# Substitutions in a minibinder against a Streptomyces phytanoyl-CoA dioxygenase family protein

The surface that the binder covers on this Streptomyces phytanoyl-CoA dioxygenase family protein consists mostly of loops, with contributions from strands and a short stretch of helix. The binder is a helical protein of 64 residues. Every structure and binding effect described here is computed, not measured.

Target sequence: MFDIHPWSRDFRWVSGTACSHIGRERRAEFEERGFFVIEDFFTTDEIAAITRETDRCQEAVRRYLSRLPGGRLHSSEEGAITFAQHLVTKSAALRALAKDPRLAGIAADLIGPDVNLHWDQAVYKMPDKPQLFPWHQDNGYSFVVPEQYLTVWMALTDTEEESGCLWMAPGLHKQGVLWHEPLSPVWIQCFDDHPEKVPVPTRAGSLVVFSSLTPHKSGENRSGGTRKAYLVEYAPQGACLLVGNPHGDVPAKKAPLDNPSWRFPVLRDGKPVDQHSTGPHVSAGLG

Starting binder sequence: MSKDIKEIIYRVKYRLSFVKNVNKEIKKQISERIISQFLNALDDEELEEVKKALEKEFGVKIEM

Each step modifies the parent sequence, meaning the best design so far. Substitutions always refer to the binder. The starting design has no reliably modelled position on the target, so its contacts cannot be assigned.

## 1. Y14G/I30M

Y14G removes an aromatic side chain from helix 1, and I30M puts a flexible side chain in place of a branched one in helix 2. The pair is expected to weaken binding and is not kept. The placement remains uncertain, so contacts offer no explanation, although glycine generally destabilizes helices.

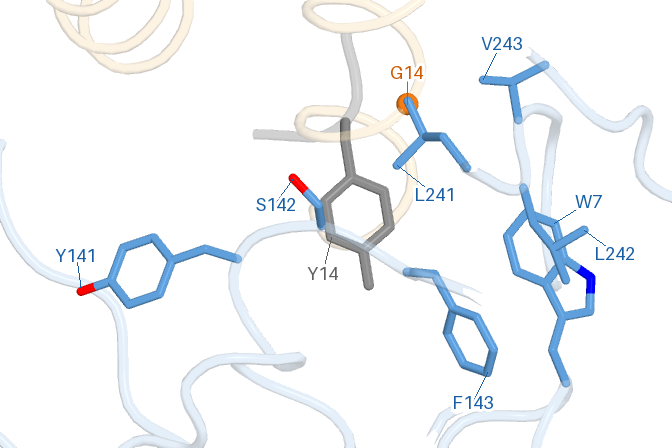
Y14G near target W7, Y141, S142 and F143, with the old side chain in gray, the new one in orange and target residues in blue. Each close-up shows one of several predicted models, with close polar atoms joined by dashes; the discussion ignores those that don't recur across predictions.

## 2. Y10K

Y10K exchanges a helix 1 tyrosine, with no assigned partners, for a positively charged lysine. The predicted consequence for complex formation is a loss, and the parent sequence stands. Neither version docks convincingly, leaving the cause open.

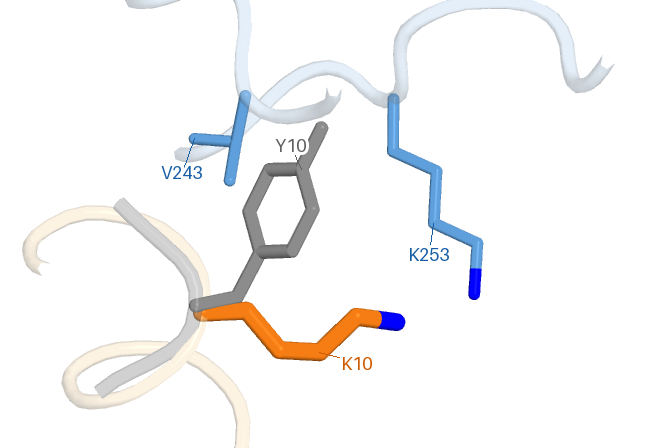
Y10K near target V243 and K253, with the old binder superimposed on the new pose.

## 3. E7P/R33Q

E7P introduces proline into helix 1, while R33Q removes a positive charge from helix 2. Predicted binding is reduced, and both are discarded. There is still no dependable interface to inspect. Proline lacks the amide hydrogen used in helical hydrogen bonds, which may contribute.

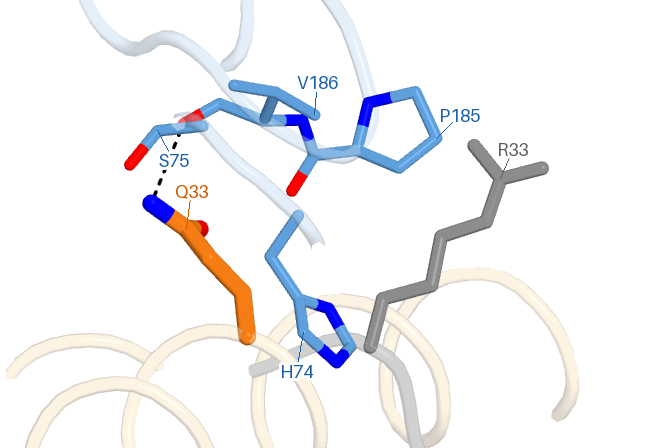
R33Q near target H74, S75, P185 and V186.

## 4. Y10F/S17D

Y10F removes a hydroxyl group and S17D adds a negative charge, both in helix 1 and at positions without known partners. The complex is predicted to form less readily, so the parent sequence is retained. The binder's position stays unresolved, and neither substitution can be singled out.

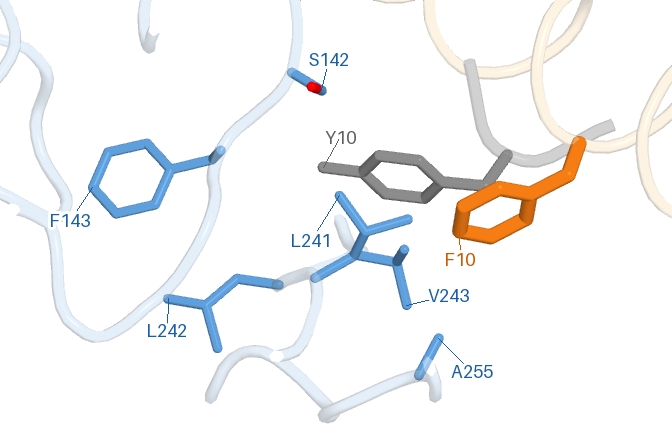
Y10F near target F143, L241, V243 and A255.

## 5. F18L/I30M

F18L replaces an aromatic ring in helix 1 with a smaller aliphatic group and is combined with I30M in helix 2. Neither old residue has assignable contacts. The pair is expected to strengthen binding and enters the parent sequence.

The binder now adopts a well-defined pose. L18 rests against target W179 and I188, and M30 against target P185. Leucine may fit this hydrophobic patch better than a rigid ring does. I30M also appeared in the unfavorable step 1, but neither substitution is tested alone, so the gain belongs to the pair.

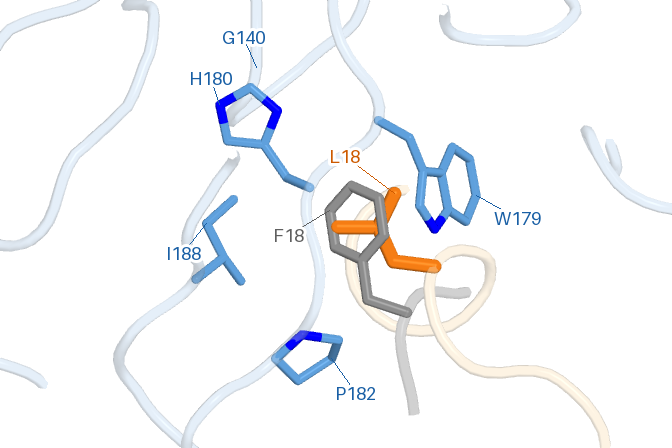
F18L near target W179, H180, P182 and I188.

## 6. Y10F/R11D

Y10F/R11D alters adjacent helix 1 residues. Y10 lies against target L241, V243 and A255. R11 contacts target W119 and S142, hydrogen bonds to the latter, and sits near the like charge of target R263. The computed effect on complex formation is a large loss, and the pair is rejected.

The defined pose disappears. Aspartate might seem a better neighbor for R263, but it is probably too short to reproduce arginine's contacts. The missing Y10 hydroxyl could also matter.

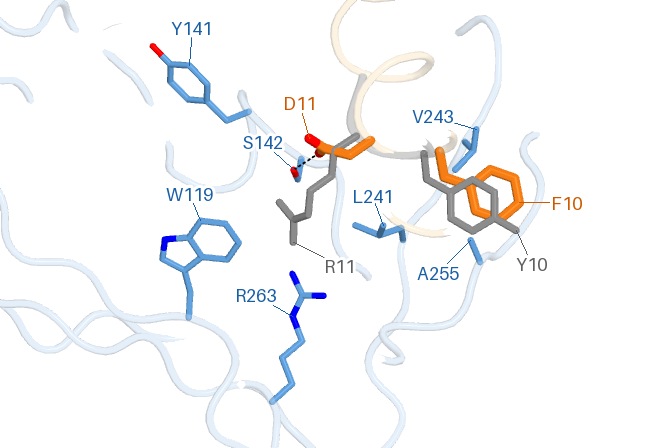
R11D and Y10F near target W119, S142, L241, V243, A255 and R263.

## 7. D4S/Y10F

D4S accompanies Y10F in helix 1. D4 touches target P260 and W262 and hydrogen bonds to target S261, including its backbone, while Y10 has the same hydrophobic neighbors as before. Modelled binding is reduced, and the parent sequence stays.

The variant cannot be placed reliably. Serine may fail to replace the carboxylate's hydrogen bonds. However, all three variants containing Y10F fare worse, and each has a second substitution, so the responsibility is unclear.

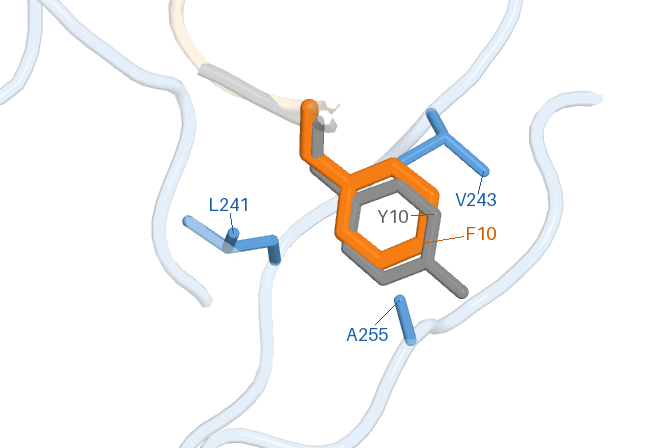
Y10F near target L241, V243 and A255.

## 8. Q29E/M64I

Q29E adds a negative charge to helix 2, where Q29 has no persistent target contact. M64I changes the C-terminal residue, which only grazes target Y64. With both, the complex is predicted to form more readily, and they are carried forward.

E29 now lies against target P185, and I64 packs against target Y64. A little extra packing at either site could account for the gain. No salt bridge appears that would explain a preference for glutamate.

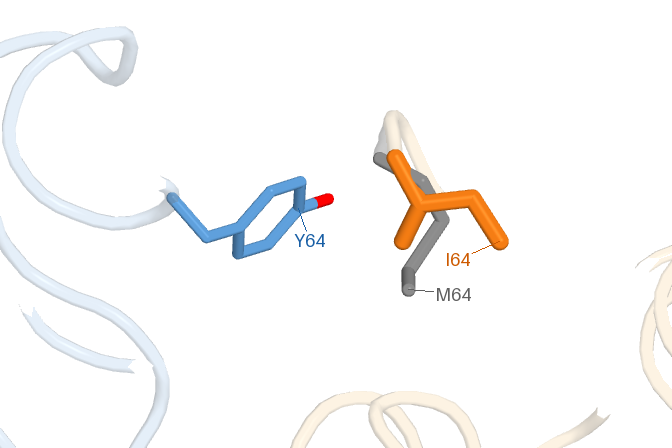
M64I beside target Y64.

## 9. K3N/Y14K

K3N changes a residue in the N-terminal loop that contacts target D258. Y14K replaces a helix 1 tyrosine that hydrogen bonds to target H5 and nestles among target W7, Y141, S142 and F143. The pair is expected to weaken binding greatly and is dropped.

No reliable pose survives. Lysine probably cannot fill this aromatic site as tyrosine does, which would also fit the result with glycine in step 1. Removing the positive charge beside D258 may add to the loss.

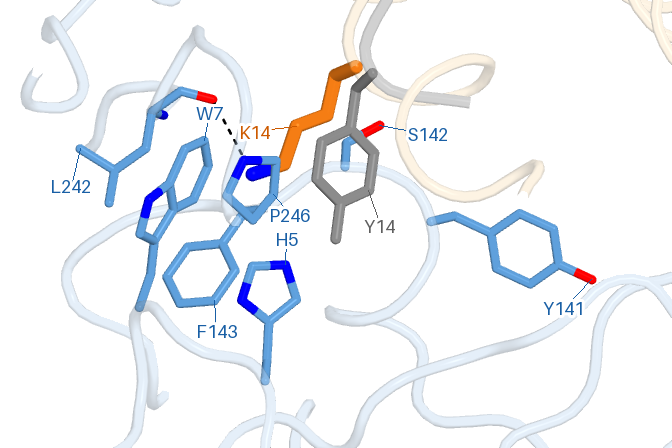
Y14K near target H5, W7, Y141, S142 and F143.

## 10. R15S

R15S shortens a helix 1 residue that lies along target Y141 and hydrogen bonds to the backbone of target V186. The predicted consequence is a large loss in complex formation, so R15 stays.

This single substitution is enough to leave the binder without a settled position. Arginine's length likely lets it both pack against the ring and reach the backbone, which serine could not do.

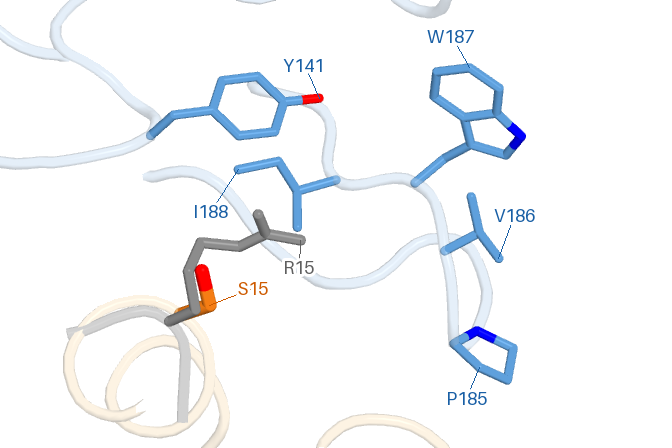
R15S near target Y141, V186 and I188.

## 11. I8Q/M30F

I8Q makes a helix 1 position polar, where I8 has no lasting contact with the target. M30F puts a ring in place of the helix 2 methionine touching target P185. Predicted binding is sharply reduced, and neither is kept.

The model no longer gives a trustworthy pose. Phenylalanine may be too bulky beside P185, or I8 may support the binder's own fold. The paired result cannot distinguish these possibilities.

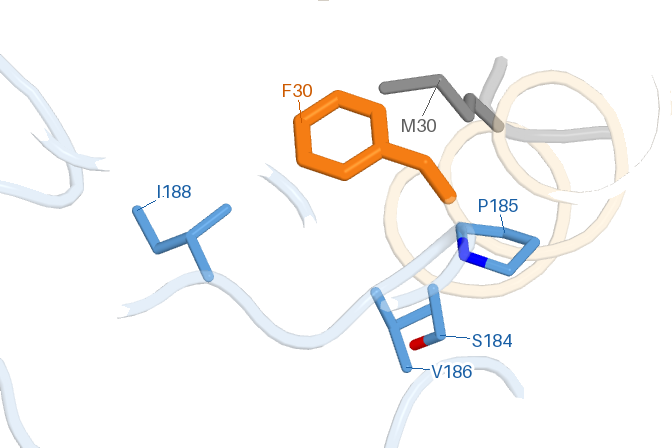
M30F near target S184, P185, V186 and I188, with the variant superimposed on the earlier design's pose.

## 12. A41V

A41V enlarges a residue in the loop after helix 2, where alanine makes only marginal contact with target K90. The complex is predicted to form far more readily, and V41 joins the parent sequence.

The pose shifts. V41 packs against target H86, T89 and W262, and its backbone hydrogen bonds to target H281. Binder Q37 gains contact with target W119, binder F38 with target W262, and binder D4 hydrogen bonds to target N259. In exchange, binder K3, Y10 and S17 lose their interactions with target D258, L241 and H247, respectively. Valine's two extra methyl groups plausibly fill space that alanine cannot, seating the loop and the end of helix 2 more closely.

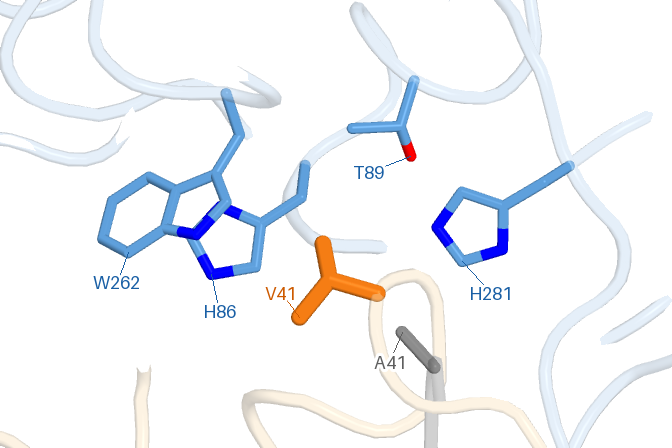
A41V near target H86, T89, W262 and H281, with the old binder superimposed on the new pose.

## 13. D4R/D43Q

D4R reverses the charge of a helix 1 residue now hydrogen bonded to target N259 and W262. D43Q neutralizes a loop residue that lightly brushes target H281, V282 and A284. The pair is expected to weaken binding substantially and is rejected.

R4 touches W262 but makes neither hydrogen bond, and Q43 only skims target V61. The pose moves, separating binder Q37 from target Q85 and W119, and binder S17 from target P246. New contacts, including a salt bridge from binder K3 to target D258, do not compensate. As in step 7, the result suggests that D4 is a useful hydrogen bond acceptor, although it is never changed alone.

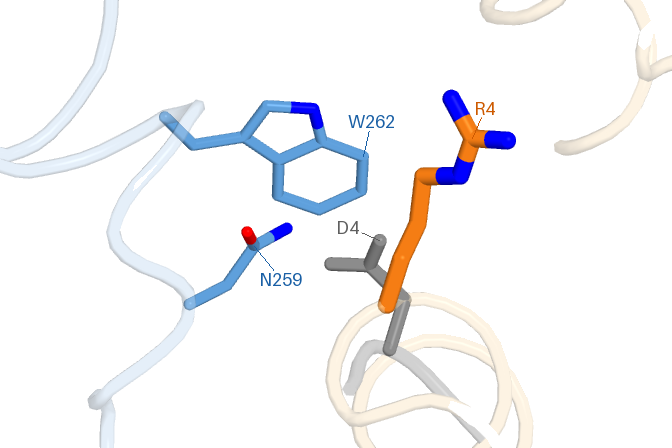
D4R near target N259 and W262.

## 14. R33F/L47D

R33F replaces a helix 2 arginine that both packs against and hydrogen bonds to target H74 and V186. L47D introduces a charge in helix 3, where leucine touches target A284. The computed effect on complex formation is essentially neutral, and the parent sequence is retained.

F33 preserves the packing without the hydrogen bonds, while D47 has no consistent partner. Binder L39 and V41 lose backbone hydrogen bonds to target S283 and H281, and V41 loses contact with target T89. These losses do not explain the even result, though the new ring may offset them.

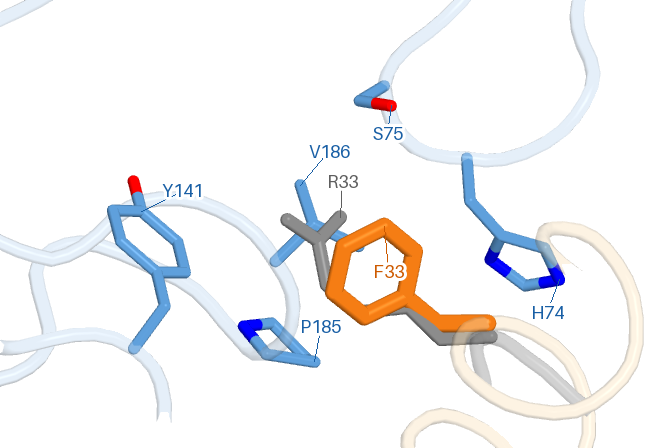
R33F near target H74, S75, P185 and V186.

## What the predictions favor at this surface

The best design comes from step 12 and carries F18L/Q29E/I30M/A41V/M64I. It has a well-defined modelled interface and is predicted to bind far better than the starting design.

Final binder sequence: MSKDIKEIIYRVKYRLSLVKNVNKEIKKEMSERIISQFLNVLDDEELEEVKKALEKEFGVKIEI

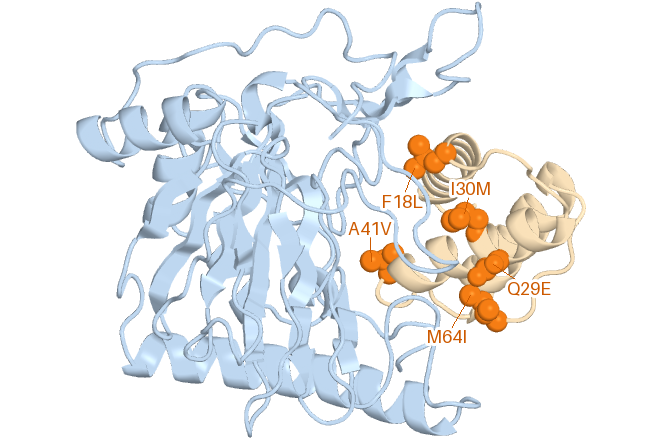
The final complex, with the target in pale blue, the binder in pale orange and side chains that differ from the start as orange spheres.

Single substitutions give the clearest guidance. The predictions favor a compact, branched hydrophobic residue at binder position 41, against target H86, T89 and W262, and a long arginine at position 15, beside target Y141.

Paired substitutions suggest tyrosine at binder position 14 for the target's aromatic cluster, leucine at 18 for target W179 and I188, and hydrogen bonding from binder D4 and R11. In the final model, binder Y10 covers target V243 and A255, binder E7 forms a salt bridge with target R263, and binder Q37 and F38 meet target W119. Binder residues 39 to 42 add backbone hydrogen bonds. Positions 33 and 47 appear more tolerant, at least when changed together.

The predictions argue against shortening R15 and, less certainly, against replacing Y10 or Y14, reversing the charge at position 4 or 11, or placing a bulky ring at position 30.